How does a protein get a grip on helices whose leucines and isoleucines lie right beside charged and polar side chains? A binder has to cover the greasy parts while leaving the polar groups a partner, or at least some water. That is the problem posed by our target, a phage tail assembly chaperone (TAC) family protein from Microbulbifer.

Here is the target: MELTIESLQQQGAFSGPPVERAITWKQGEQELTATVYVRRLSYHSAVSDVAALRGEGDVIAGRIAACIVDVEGKPVFTPKDITGEADPERGPLNANLTQALLLEIGAVNNLGKTPSSVS

And here is the starting nanobody: QVQLQESGGGLVQAGSSLRLACAATGSTENLFSMGWYRQAPGKQRGMVAIIIGNFSPMYADSVKGRFTISRDNAKNTVYLQMNSLKPEDTATYYCHASTGFGFFGYSDADNYWGQGTQVTVSS

Here is the predicted structure of the unmutated complex.
């Protein structure tokens, strides 16, 4: 095909809008639920992942910050919000919520679901 | 690279227990996550329990309080202790493992699946 914006849109080369998901995590004895909006992997997640691989950030915190947005498409977190470096008194994000977000990002992007050699 | 072998499946009555094991061999030093998925006939494969990095285990809602995942790093083996089994737990159980690149979506080849072990729970 000829490389144009139109041909790329027709092929689905752009990530599209964030996907609305409900997540649940345990916090102490409570089970909490929230609505999140998840970006598909794209340029922004790739930039964050590359920085983390070069030792310039946390890969988990970076993936979450790049992919988790509000209804307006704005990031909910910085990486330092997740690691706790943004506010030492507040500390890092709850571990169960962190895992729930990672799993949801994987689910929206169909990561690891079907290996190429499935028999 | 990594081969996964499940064991411990079988046919049991409701209320019984089973313990699944998944032994990983090969280049296991870079594994980032390991866990169990299950698939009943006509259903999508779904997560049952997973260990990511050094985080505490996570479980599907349907198995919380009944199933426990654990890992023996010396043997590169994960276990799924399944207590209080119900007929709705009947499925093929698959072990899954991934490196960091597999987990984060940069290499499909760094995601590994076992062949599956059947668990059947009769009422």
């Amino acid at each position: 095909m000829e490389l144009t914006i139109e041909s790329l849109q027709q092929q689905g080369a752009f990530s599209g809008p964030p996907v609305e998901r409900a997540i649940t995590w345990k916090q102490g004895e409570q089970e909490l639920t929230a609505t999140v909006y998840v970006r598909r992997l794209s340029y922004h997640s790739a930039v964050s992942d590359v920085a983390a691989l070069r030792g310039e950030g946390d890969v988990i915190a970076g993936r979450i910050a790049a992919c988790i947005v509000d209804v307006e498409g704005k990031p909910v977190f910085t990486p330092k919000d997740i690691t706790g470096e943004a506010d030492p008194e507040r500390g890092p994000l709850n571990a169960n919520l962190t895992q729930a977000l990672l799993l949801e990002i994987g689910a929206v992007n169909n990561l690891g679901k079907t290996p190429s050699s499935v028999s | 690279q990594v081969q996964l072998q499940e064991s411990g499946g079988g046919l049991v009555q409701a209320g019984s227990s089973l313990r699944l094991a998944c032994a990983a061999t090969g280049s296991t030093e870079n594994l980032f996550s390991m866990g169990w998925y299950r698939q009943a006939p006509g259903k999508q494969r779904g997560m049952v329990a997973i260990i990511i990095g050094n985080f505490s285990p996570m479980y599907a809602d349907s198995v919380k309080g009944r199933f426990t995942i654990s890992r023996d790093n010396a043997k590169n083996t994960v276990y799924l202790q399944m207590n209080s089994l119900k007929p709705e737990d009947t499925a093929t159980y698959y072990c899954h493992a991934s490196t960091g690149f597999g987990f984060f979506g940069y290499s499909d080849a760094d995601n590994y699946w076992g062949q599956g072990t059947q668990v059947t729970v009769s009422s």

Residues are numbered sequentially along each chain, not by an antibody scheme. Every structure is computed, and every verdict on binding comes from those models, not from an experiment. The starting design has no reliably predicted position on the target.

We begin in the binder's CDR3 with Y106->L, which is expected to hurt. An aliphatic branch replaces the phenol ring, but neither version docks convincingly, so there are no contacts to interpret.

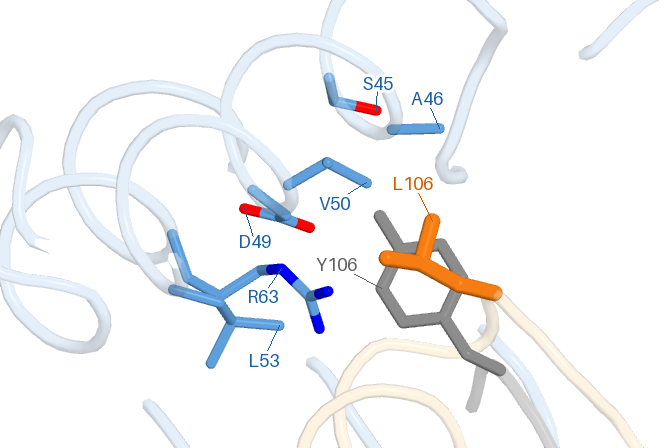
Y106->L near target D49, V50 and R63, with the old side chain gray, the new one orange and target residues blue. Each close-up shows one of several predicted models, with close polar atoms joined by dashes; the text counts only contacts that most of the models share.

Y106->F is also expected to hurt. Keeping the ring and removing only its hydroxyl still leaves the binding mode unresolved.

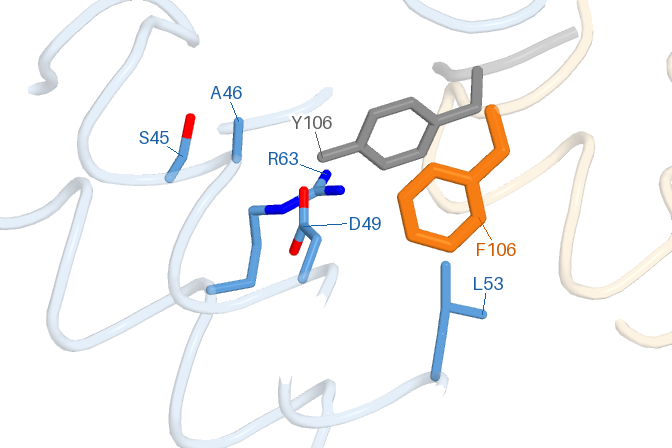
Y106->F near target D49, L53 and R63.

With F103->I, again in CDR3, the expected effect is harmful. The side chain stays hydrophobic while losing its flat face, and no trustworthy pose tells us why that matters.

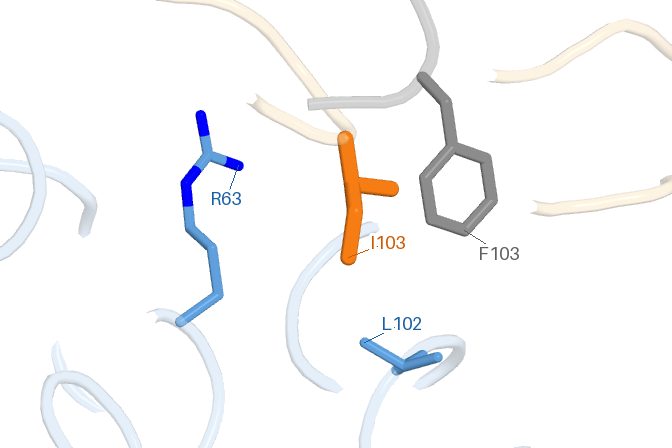
F103->I near target R63 and L102.

The next step, F55->L + S56->K + D110->Y + N111->H, is expected to hurt. It raises the net charge and alters both CDR2 and CDR3, but the placement remains uncertain and we cannot apportion blame.

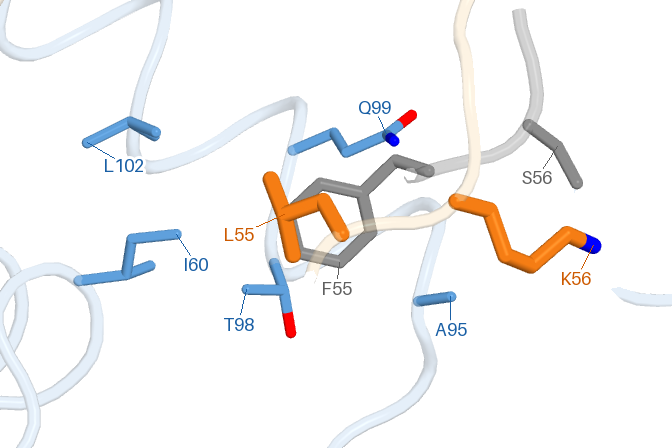
F55->L + S56->K near target I60, A95, Q99 and L102.

M58->L + F103->L + F104->K + G105->Y should hurt, by the prediction. CDR3 gives up adjacent phenylalanines and a flexible glycine, without settling on the target.

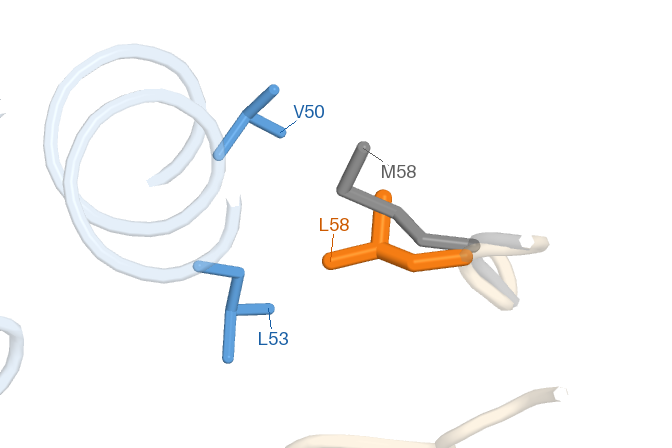
M58->L near target V50 and L53.

On its own, G105->Q is expected to hurt. Glutamine restricts the backbone more than glycine, though with no dependable complex that explanation is only a guess.

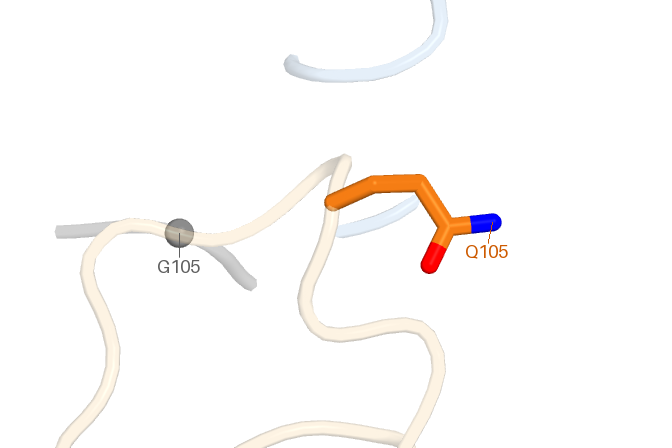
G105->Q, with no target residue close enough to draw.

For S56->R + M58->L + Y106->R + N111->F, the expectation is again that it hurts. The added arginines bring no clear pose, and the starting sequence remains the best design so far.

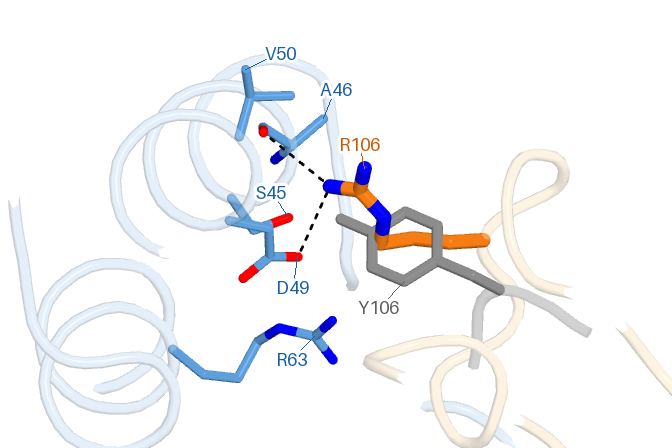
Y106->R near target D49, V50 and R63.

Now take M58->W in CDR2, which is expected to help. A credible pose appears, with the tryptophan lying against target L103. A broad, rigid indole plausibly covers that leucine better than flexible methionine can. We carry W58 forward.

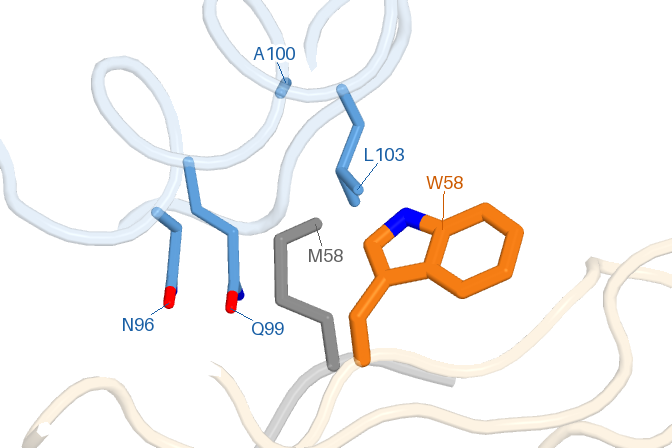
M58->W near target Q99, A100 and L103.

F55->L + W58->M + F103->W + S107->G is expected to hurt badly. Beforehand, binder F55 rests on target I60, A95, T98 and Q99, binder W58 on target L103, and binder F103 on target L102, while binder S107 has no consistent partner. Afterward, the pose is no longer reliable. Undoing the tryptophan is a natural suspect, but the other mutations may contribute.

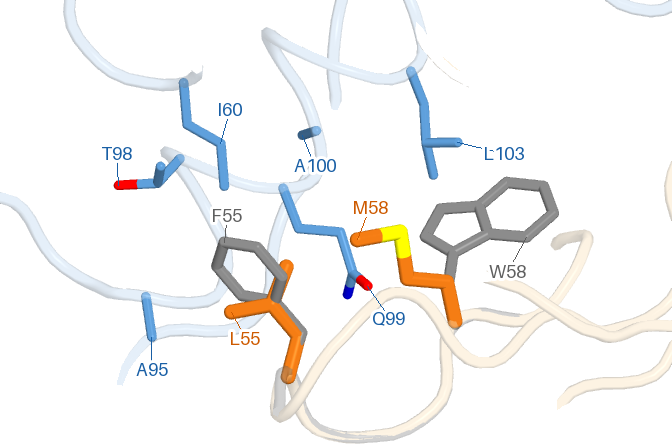
F55->L + W58->M near target I60, A95, Q99 and L103.

Tried alone, F55->L is expected to hurt. The pose becomes uncertain even with W58 present. Leucine is hydrophobic too, so the phenyl ring's size and shape seem to matter on the target surface around A95 and T98.

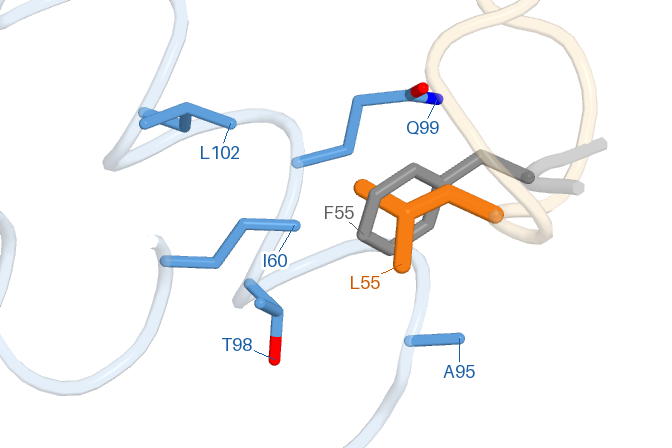
F55->L near target I60, A95, T98 and Q99.

F55->S is expected to hurt severely. The same contacts are at stake, and again the model cannot place the binder. The trend suggests that leucine retains some useful nonpolar bulk, whereas small, polar serine offers almost none.

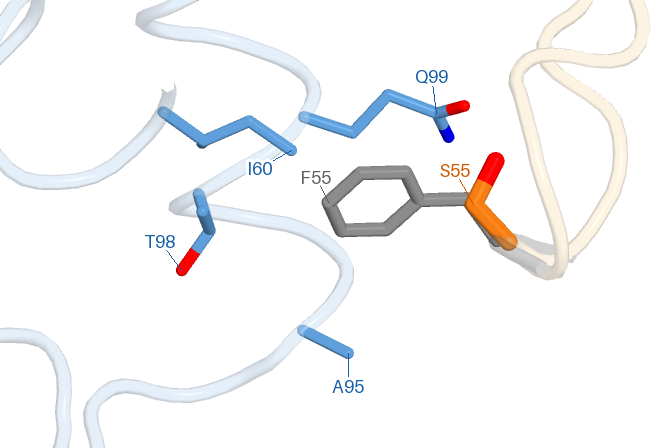
F55->S near target I60, A95, T98 and Q99.

Back in CDR3, D108->S is expected to hurt a great deal. The binder's aspartate sits against target K113 and forms a salt bridge with it. Serine is shorter and uncharged, and with it the pose loses definition, which points to the charge pair as an anchor.

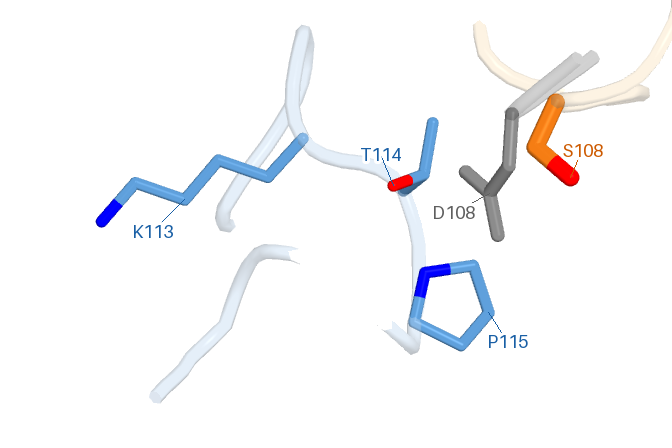
D108->S near target K113, T114 and P115.

The combination F32->L + S98->A + G100->E + Y106->L is expected to help. In CDR1, binder L32 rests on target I60, which phenylalanine only grazed. Binder positions 98 and 100 previously had no stable partners. Now A98 brushes target L111, while E100 lies against target I60 and forms a salt bridge with target R63. Binder position 106 gives up its hydrogen bond and packing with target D49 to meet target L41, leucine against leucine.

The pose moves as well. Binder I52 and F55 gain target L102, F55 leaves target I60, and binder Y37 reaches target G112. Near target E31, both an unfavorable approach by binder D61 and a salt bridge from binder K64 disappear. The new charge pair is an attractive explanation, but no mutation is isolated here, and Y106->L alone was expected to hurt the starting design. We carry the whole set forward.

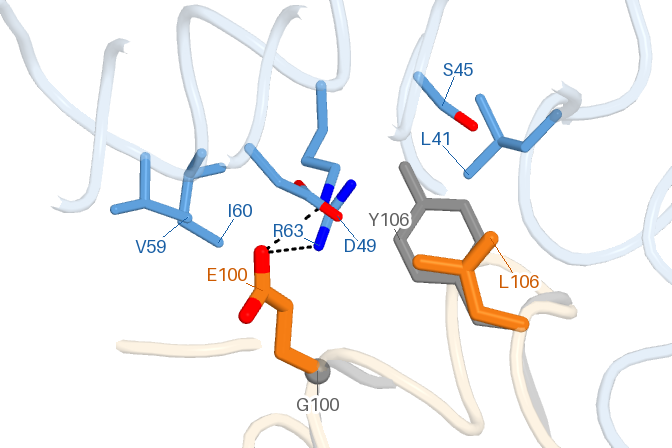
Y106->L + G100->E near target L41, D49, I60 and R63.

S56->Y, in CDR2, is expected to hurt considerably. The binder's serine takes part in a backbone hydrogen bond with target Q99, and with tyrosine no convincing pose survives. There may be too little room for a ring.

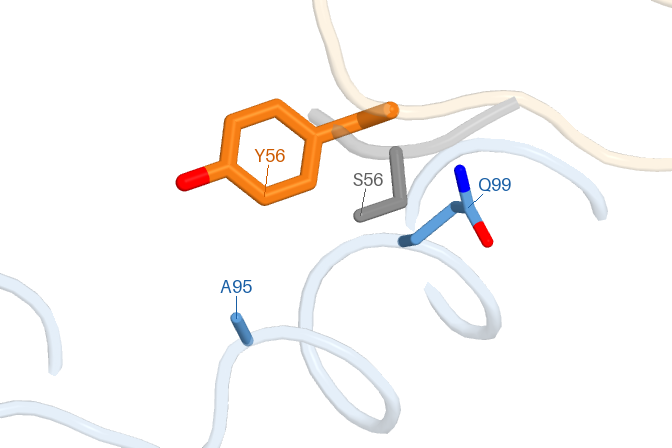
S56->Y near target A95 and Q99.

What about F104->L? It is expected to hurt. The binder's phenylalanine spans target L41, R63, L102 and I105. Leucine instead meets target V59 and R63, with a backbone hydrogen bond to the latter. As the binder shifts, its F101 gains target L53, but its L32, Y37 and I52 lose their partners. The larger ring apparently holds the interface in a better register.

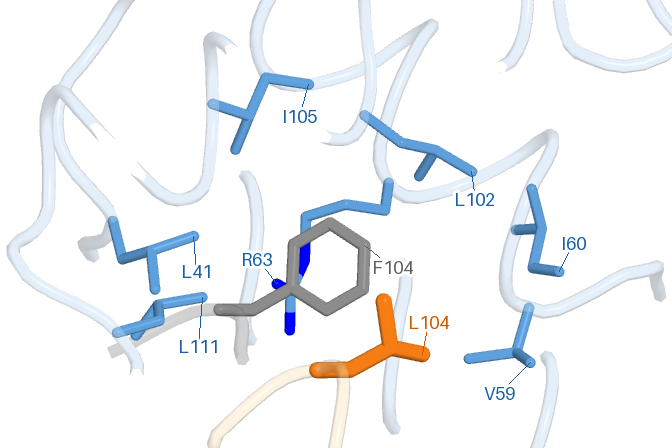
F104->L near target L41, R63, L102 and I105.

N111->L, in CDR3, is expected to help greatly. The binder's asparagine only skims target L111 and G112, and the leucine only skims target N110 and L111, so direct contact hardly explains the gain. Elsewhere, binder H96 trades packing on target G112 for a hydrogen bond to the backbone of target L111. Binder E100 now lies against target R63, and binder D108 regains its salt bridge with target K113. Perhaps leucine settles the loop into a better shape. This becomes the best design so far.

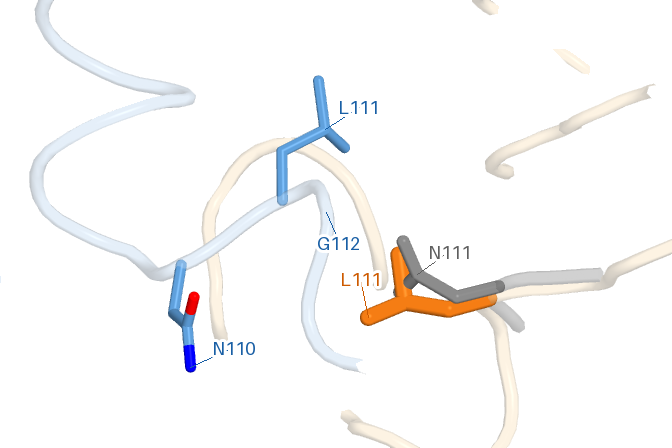
Binder N111->L near target N110, L111 and G112.

S56->L is expected to hurt sharply. The backbone hydrogen bond with target Q99 persists, but the pose slides, separating binder L32 from target I60 and binder H96 from target L111. As with tyrosine, extra bulk seems the likely trouble.

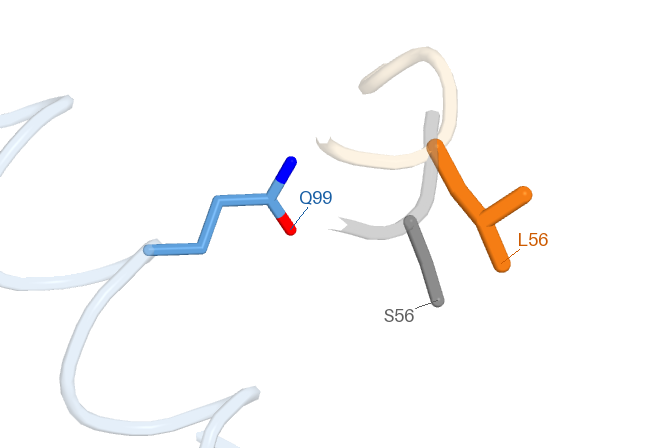
S56->L near target Q99.

The best design overall therefore carries F32->L + M58->W + S98->A + G100->E + Y106->L + N111->L. Its interface is confidently modelled, and it is predicted to bind far better than the starting nanobody.

Its sequence is: QVQLQESGGGLVQAGSSLRLACAATGSTENLLSMGWYRQAPGKQRGMVAIIIGNFSPWYADSVKGRFTISRDNAKNTVYLQMNSLKPEDTATYYCHAATEFGFFGLSDADLYWGQGTQVTVSS

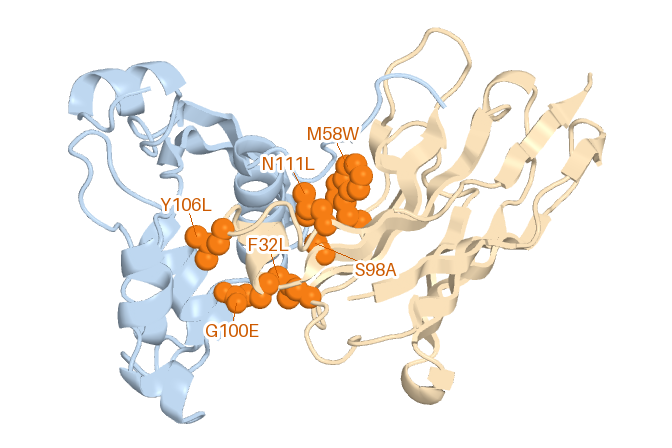
The whole final complex, with the target pale blue, the binder pale orange and side chains that differ from the start as orange spheres.

So what does this target want? The predictions favor aromatic side chains across its helices: binder W58 on target L103, binder F55 over target A95, T98, Q99 and L102, and binder F104 among target I60, R63, C67, L102 and I105. Binder I52, F103, L32 and L106 extend that hydrophobic cover.

They also favor acids facing the target's positive charges, with binder D108 at target K113 and, on less direct evidence, binder E100 at target R63. Along the target's loop, binder H96 and framework W113 hydrogen-bond to the backbone, and leucine is preferred to asparagine at binder position 111, probably for an indirect reason.

What the predictions discourage is shrinking the rings at binder positions 55 and 104, removing the charge at 108, or putting a bulky side chain at 56, where a small serine suits the close approach to target Q99.